Designing a nanobody against a beta-ketoacyl synthase N-terminal domain-containing protein

This site mixes greasy and aromatic side chains with charges and exposed backbone, so a binder must cover the oily parts while replacing the hydrogen bonds that polar groups make with water. The target is a beta-ketoacyl synthase N-terminal domain-containing protein from Pseudomonadota. All structures here are computed models, and the binding outcomes are predicted from them rather than measured.

Target sequence: MAGNLAATLASLPLKPGYYVATDTACSAASHATTVLLRREGIGGARDYCHFERIEQTGPQSYRVTQSCAELQGGLPAQTSVVTWTIPGATRFQTRSADGWEHRARHCEQSQMPADWQANDIGDVTG

Starting nanobody: EVQLQASGGGFVQPGGSLRLSCAASGSTSSIYAVGWFRQAPGKEREFVSAISLFLPDYSYYADSVKGRFTISRDNSKNTVYLQMNSLRAEDTATYYCAPRVYSSSGGEYKYWGQGTQVTVSS

Modelled complex:
């Protein structure tokens, strides 16, 4: 099998945990502004996306093949290619195939609103 | 493997209430949501409600149960609850809970256990 033209990675170079939209304070996080990043994927309010393939395409750029399924279930997973820009271990920008952009940065759980601090995410951050 | 067991079903009159429980045993580290489904005889299994294990206080409901059913969880007990109020005859079904597990296919509800019967009749 021929190799990829870009380097293939096991995981993105990001600290796992809560990521909040950059225009929102950690203490003002909501379901609409927050995702939980783990090594194998990224999950938000409506869906979870598994990272099927991670290809580094530049010093801070990655092409990620993601399979996403909504929380409700019953629909097949949908696969898409998302462009990630990762300038450091705690910040990212994504551009989806349809051109929508999302920018987020890591928030320590202790910086989140109180009910978010109580949520057990030790299996992600551990 | 994670195992989920539904309980708490029974007979109730229209307008009544029941609280179902979904108890987890085994490791929960591979799941990110728990869902409730129901199936009446001769019908397909249909989605009722789900609760996120990743985000606090995030849940989803089928339109037919919104405002009447409430899903919740208690991490210290490894239990998810479905509070069913204002029950109607069409809510009669076997109710199942299932974990939504992390997988390369994007996560599916799997490991269907035995259900618990809910019967709403006068």
């Amino acid at each position: 099998m021929a190799g990829n033209l870009a380097a293939t990675l096991a995981s993105l170079p990001l600290k796992p945990g809560y990521y909040v939209a950059t225009d929102t304070a950690c203490s003002a996080a909501s379901h609409a502004t927050t995702v939980l990043l783990r090594r194998e994927g990224i999950g938000g309010a409506r869906d979870y996306c598994h990272f099927e393939r991670i290809e580094q395409t530049g010093p801070q750029s990655y092409r990620v093949t993601q399979s996403c399924a909504e929380l409700q279930g019953g629909l097949p997973a949908q696969t898409s290619v998302v462009t990630w820009t990762i300038p450091g271990a705690t910040r990212f920008q994504t551009r989806s195939a349809d051109g929508w952009e999302h920018r987020a940065r890591h928030c320590e759980q202790s910086q989140m609103p109180a009910d978010w601090q109580a949520n057990d995410i030790g299996d992600v951050t551990g | 493997e994670v195992q989920l067991q539904a309980s708490g079903g029974g007979f109730v009159q229209p307008g009544g209430s029941l609280r179902l429980s979904c108890a987890a045993s085994g490791s929960t580290s591979s799941i990110y949501a728990v869902g409730w489904f129901r199936q009446a005889p001769g019908k397909e299994r249909e989605f009722v409600s789900a609760i996120s294990l990743f985000l606090p206080d995030y849940s989803y409901y089928a339109d037919s149960v919104k405002g009447r059913f409430t899903i919740s969880r208690d991490n210290s007990k490894n239990t998810v609850y479905l509070q069913m109020n204002s029950l109607r005859a069409e809510d009669t079904a076997t109710y199942y809970c299932a974990p939504r597990v992390y997988s390369s296919s994007g996560g599916e509800y799997k490991y269907w256990g035995q259900g618990t019967q809910v019967t709403v009749s006068s």

Numbering runs sequentially along each chain, not by an antibody scheme. Each mutant is made from, and compared with, the best design so far.

1. How does S52P+L53R+G106T change binding? It boosts predicted binding and is kept. Binder Pro52 gains a contact with target Leu71, Arg53 forms a salt bridge to target Asp123 that leucine cannot, and the Thr106 backbone hydrogen-bonds to that of target Ala77. Neighbouring contacts also shift, and no single swap can take the credit.

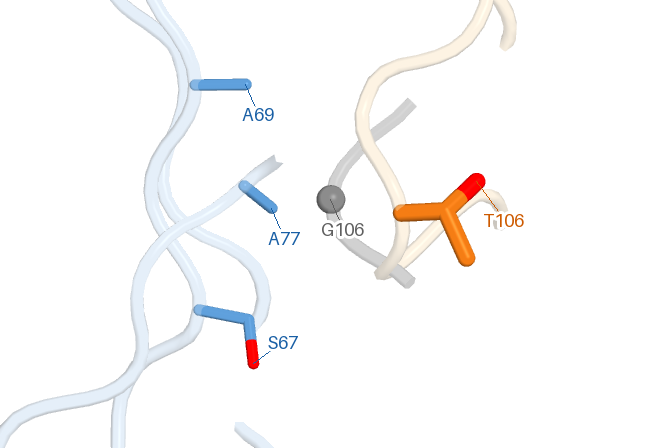
G106T with target Ser67, Ala69 and Ala77, showing the old side chain in gray, the new in orange and target residues in blue. These views use one predicted model apiece and draw its polar contacts as dashes; the discussion ignores those that don't recur across predictions.

2. Consider S30D+S105R. Does it raise, lower or preserve binding? It raises predicted binding, and both swaps carry forward. Binder position 105 trades a hydrogen bond to target Glu52 for a salt bridge, while position 30 has no steady contact before or after. The charge pair is a plausible cause, though it is not tested alone.

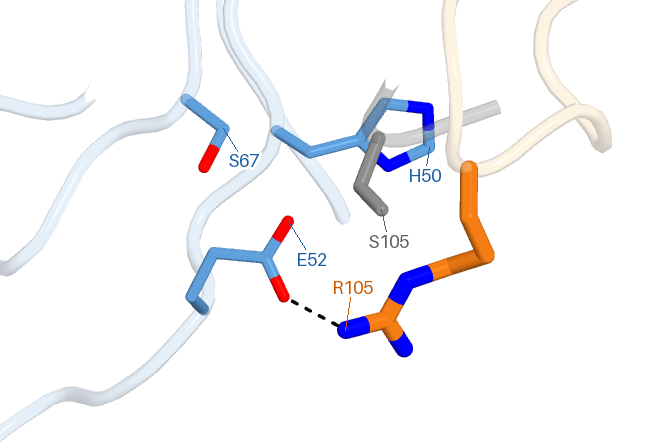
S105R with target His50, Glu52 and Ser67.

3. Claim: Y102D+R105Q and the best design so far bind about equally. True or false? False; the mutant is predicted to bind far worse, and cannot be placed reliably on the target. It removes the ring lying against target Arg38 and Tyr48 and the charge paired with target Glu52. Either loss could matter.

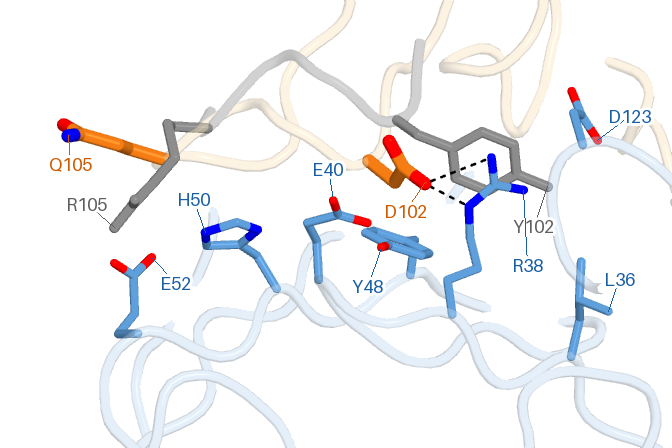
Y102D+R105Q with target Arg38, Tyr48, His50 and Glu52.

4. Is R53I+D57L an upgrade for binding? No, it is a large predicted downgrade, with no dependable bound model. Before the swaps, binder Arg53 pairs with target Asp123, and binder Asp57 hydrogen-bonds to the backbone of target His31. Hydrocarbon side chains can do neither job, which may explain the result.

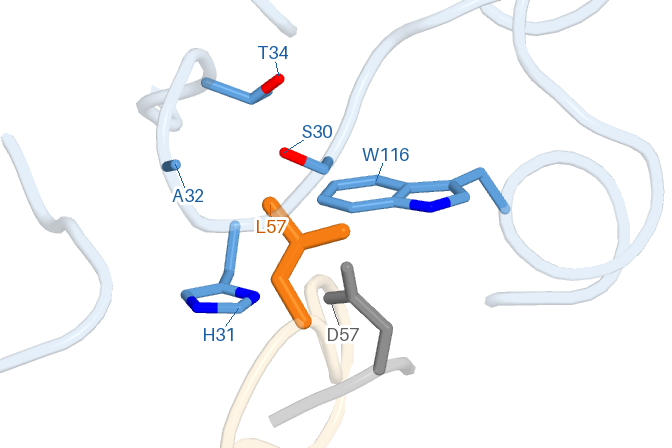
D57L, laid onto the earlier design's pose, with target Ser30, His31 and Trp116.

5. How does Y32I+P52F+D57N affect the thermodynamic favourability of binding? It goes down sharply in the prediction. Binder Ile32 keeps target Tyr48 but loses Leu71, which binder Phe52 touches as proline did. Binder Asn57 gives up target His31 and Trp116 for a hydrogen bond to Asp115. Lost contacts or added bulk could be responsible.

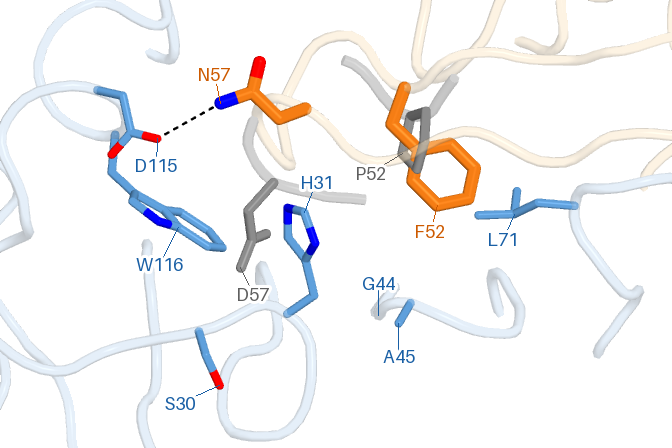
P52F+D57N with target His31, Leu71, Asp115 and Trp116.

6. Briefly, what does Y32F do to binding? It severely erodes predicted binding. The swap removes only a hydroxyl, and the binder's ring still rests on target Tyr48 and Leu71. The contacts do not explain the drop.

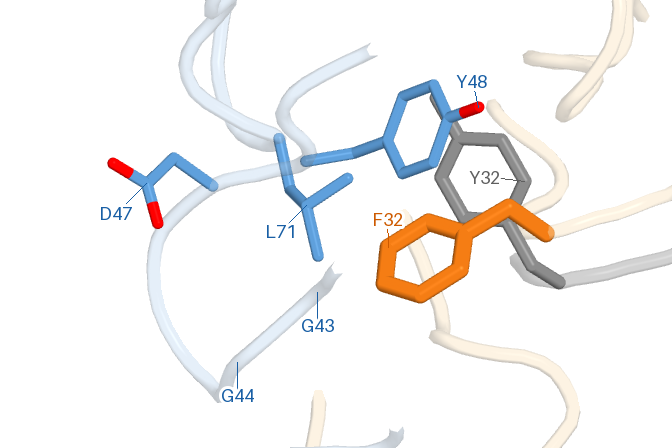
Y32F with target Gly44, Asp47, Tyr48 and Leu71.

7. Consider D57L+Y102D+S104N. Does it raise, lower or preserve binding? It greatly lowers predicted binding, leaving the bound arrangement uncertain. Binder Ser104 has no steady contact to lose, so suspicion falls on the hydrogen bond from Asp57 to target His31 and the packing of Tyr102 against target Arg38 and Tyr48.

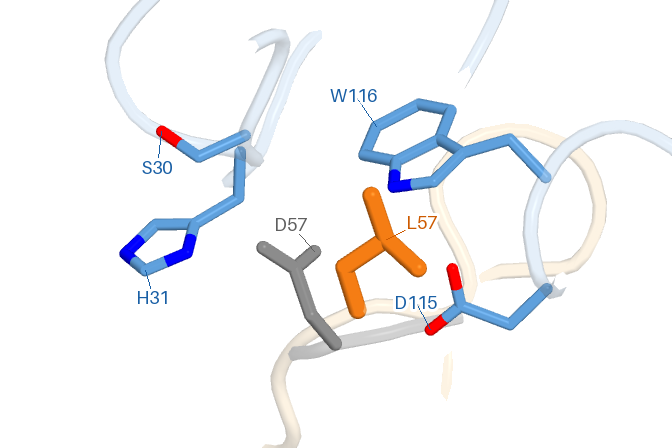
D57L, laid onto the earlier design's pose, with target His31, Asp115 and Trp116.

8. Claim: V101F and the best design so far bind about equally. True or false? False; the mutant is predicted to bind better and is kept. Neither valine nor phenylalanine here makes steady contact with the target, but neighbouring binder Tyr102 now reaches target Leu36. The larger side chain may act indirectly by shaping the CDR3 loop.

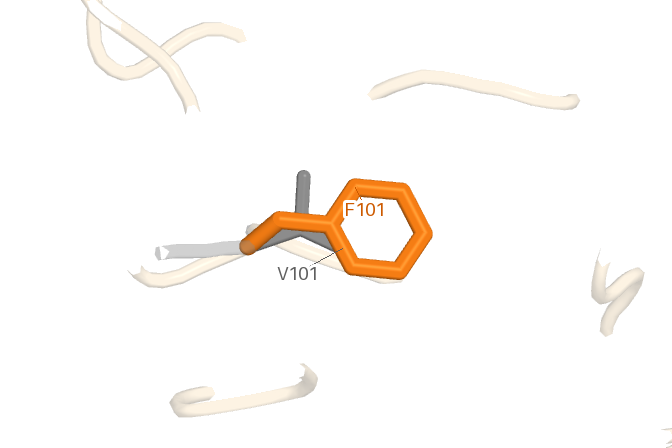
V101F, with no target residue close enough to be drawn.

9. With binder Phe101 in place, is Y32F an upgrade? No, it is again a large predicted downgrade. Either ring contacts target Tyr48 and Leu71, so the cost of removing the hydroxyl remains unexplained.

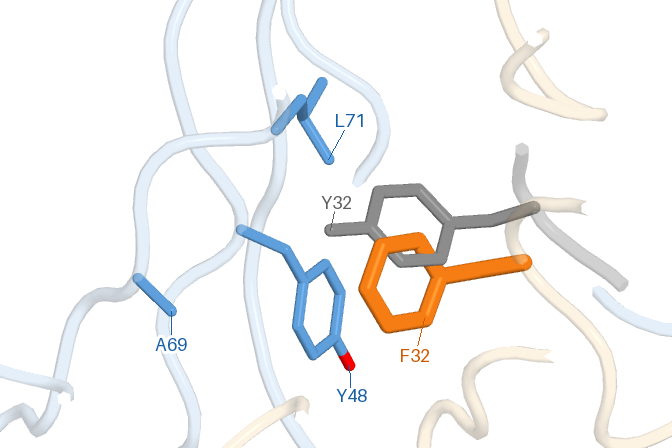
Y32F with target Tyr48, Ala69 and Leu71.

10. How is the thermodynamic favourability of binding affected by P56I+G107P? It is predicted to fall steeply, and no trustworthy complex emerges. Binder Pro56 sits against target Asp115, Trp116 and Asn119, whereas binder Gly107 only grazes target Ala69. Removing one proline and adding another changes the backbone freedom of CDR2 and CDR3, and may distort either loop.

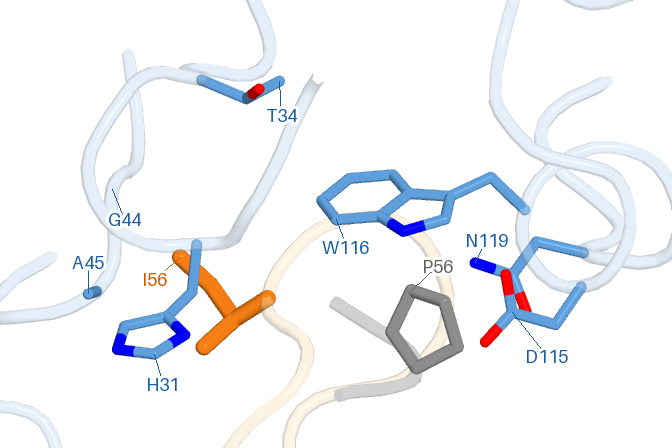
P56I, laid onto the earlier design's pose, with target Asp115, Trp116 and Asn119.

11. In short, how does Y32S+F54Y change binding? It boosts predicted binding, and both swaps stay. Binder Ser32 lets go of target Tyr48 and Leu71. Binder Tyr54 still covers target Leu36, Gly43 and Gly44, and adds packing on Tyr48 and a hydrogen bond to the Gly44 backbone. Binder Arg53 also gains a salt bridge to target Asp120. The new tyrosine may compensate for the one removed, but the swaps are not tested separately.

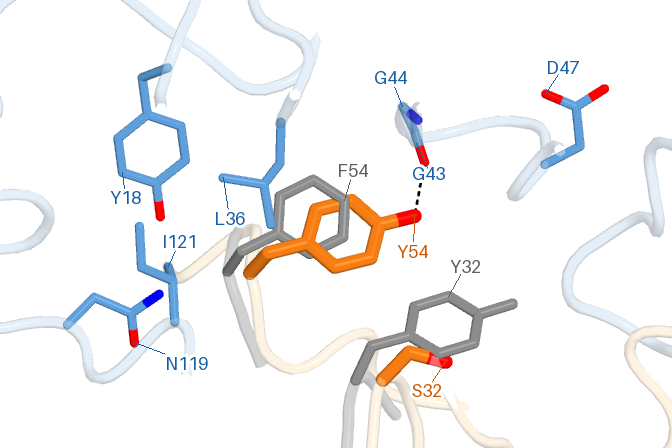
Y32S+F54Y with target Tyr18, Leu36, Gly43 and Gly44.

12. Consider Y58E. Does it raise, lower or preserve binding? It lowers predicted binding a great deal. Binder Tyr58 lies against target His31 and Ala45. Glutamate keeps His31 and even hydrogen-bonds to it, but loses Ala45, suggesting that a broad ring suits this patch better than a charge that is costly to remove from water.

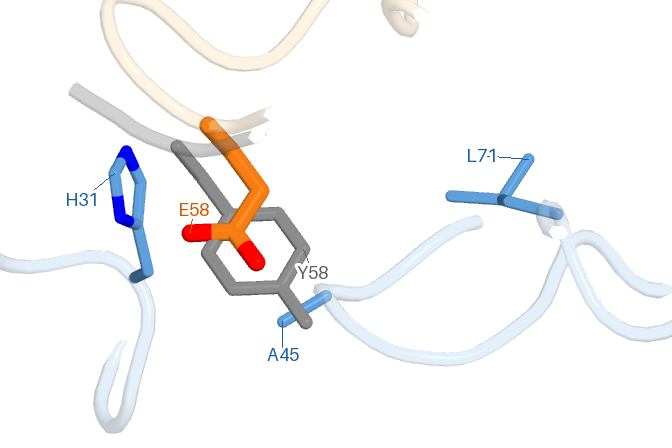
Y58E with target His31, Ala45 and Leu71.

13. Claim: Y54L+Y109F and the best design so far bind about equally. True or false? False; predicted binding is far worse, and the mutant's placement is uncertain. Binder Tyr54 and Tyr109 hydrogen-bond to the backbone of target Gly44 and Leu71, respectively. Neither new side chain can do so, and leucine also lacks the flat ring, so several losses may contribute.

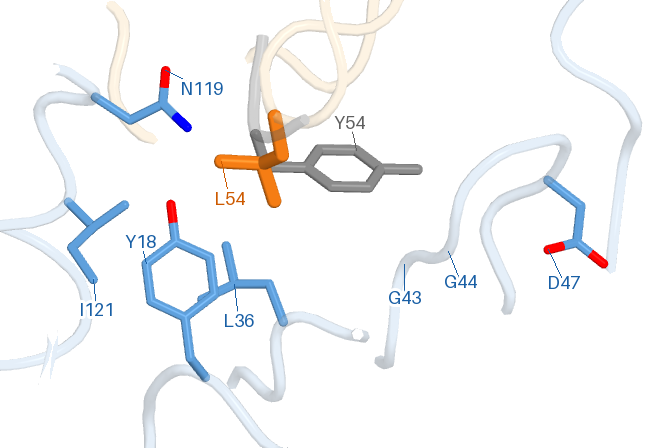
Y54L with target Tyr18, Leu36, Gly43 and Gly44.

14. Is A33R+P52S+S103I an upgrade for binding? No, it is a steep predicted downgrade, without a reliable bound structure. Binder Pro52 rests on target Leu71 and binder Ala33 brushes it, so serine may weaken that packing while a long, charged arginine may crowd it. Binder Ser103 only skims target Glu40 and His50, leaving its role unclear.

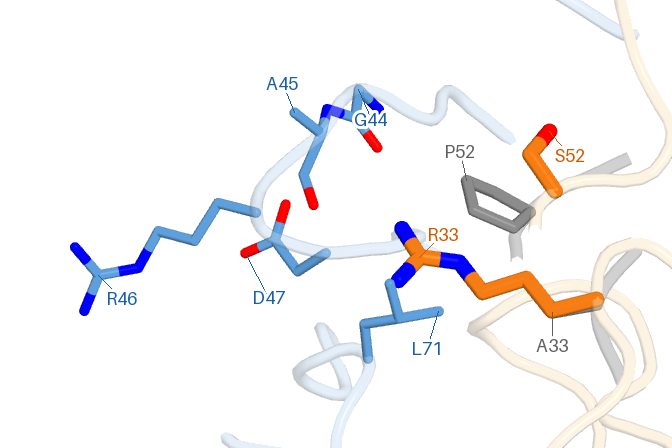
A33R+P52S, laid onto the earlier design's pose, with target Ala45, Arg46, Asp47 and Leu71.

15. What happens to the thermodynamic favourability of binding with Y54T+S104D? It is computed to drop sharply. Binder Thr54 keeps its backbone hydrogen bond to target Tyr18 and still touches Leu36, but loses target Gly43, Gly44 and Tyr48. Threonine is probably too small to cover this patch, though binder Asp104, a charge with no steady target partner, may share the blame.

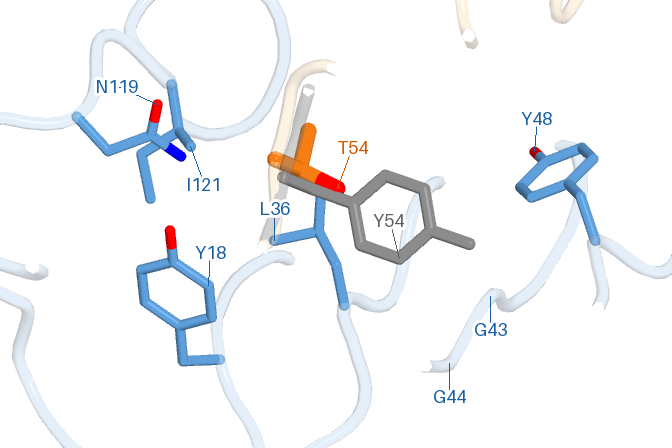
Y54T with target Tyr18, Leu36, Gly44 and Tyr48.

16. How does Y58M+S104M+Y109M change binding? It badly erodes predicted binding. Binder Met104 gains packing against target Tyr48, Cys49, His50, Cys68 and Ala69. However, binder Met58 loses target Ala45, and binder Met109 loses the hydrogen bond to the backbone of target Leu71. The new greasy contact apparently cannot repay these and other losses.

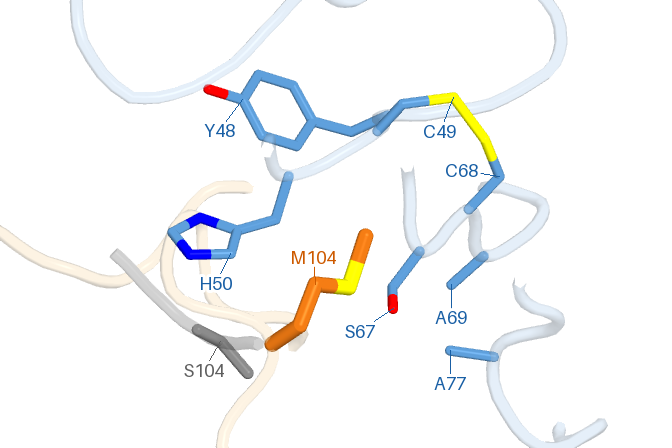
S104M with target Tyr48, Cys49, His50, Cys68 and Ala69.

The best design overall is mutant 11, which carries S30D+Y32S+S52P+L53R+F54Y+V101F+S105R+G106T. It is predicted to bind far better than the starting nanobody, and its interface is modelled with confidence.

Final sequence: EVQLQASGGGFVQPGGSLRLSCAASGSTSDISAVGWFRQAPGKEREFVSAIPRYLPDYSYYADSVKGRFTISRDNSKNTVYLQMNSLRAEDTATYYCAPRFYSSRTGEYKYWGQGTQVTVSS

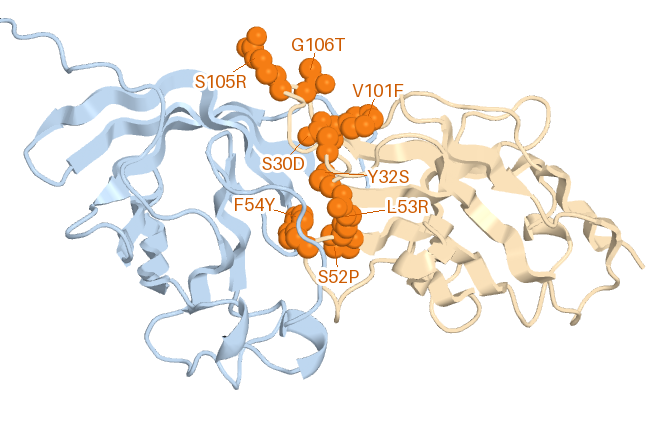
The whole final complex, with the target in pale blue, the binder in pale orange and side chains that differ from the start as orange spheres.

The predictions favour a binder anchored by CDR2. Binder position 54 suits an aromatic ring over target Leu36, Gly43 and Gly44, with tyrosine adding a hydrogen bond. Binder Leu55, Pro56 and Tyr58 supply packing across target His31, Ala45 and Trp116. Polar support comes from binder Asp57, which hydrogen-bonds to target His31, and binder Arg53, which offers a positive charge to target Asp120 or Asp123.

Around target Leu71, the models favour compact binder Ala50 and Pro52, with binder Arg100 and Tyr109 hydrogen-bonding to the nearby target backbone. Elsewhere in CDR3, they favour phenylalanine at 101, tyrosine at 102 against target Leu36, Arg38 and Tyr48, and arginine at 105 opposite target Glu52.

The clearest swaps to avoid are Y58E and Y32F, each predicted to be costly alone, although serine at binder position 32 is accepted alongside Tyr54. Combined swaps also argue, less directly, against removing the binder's rings at 54, 102 and 109, making 53 and 57 greasy, or replacing its prolines at 52 and 56.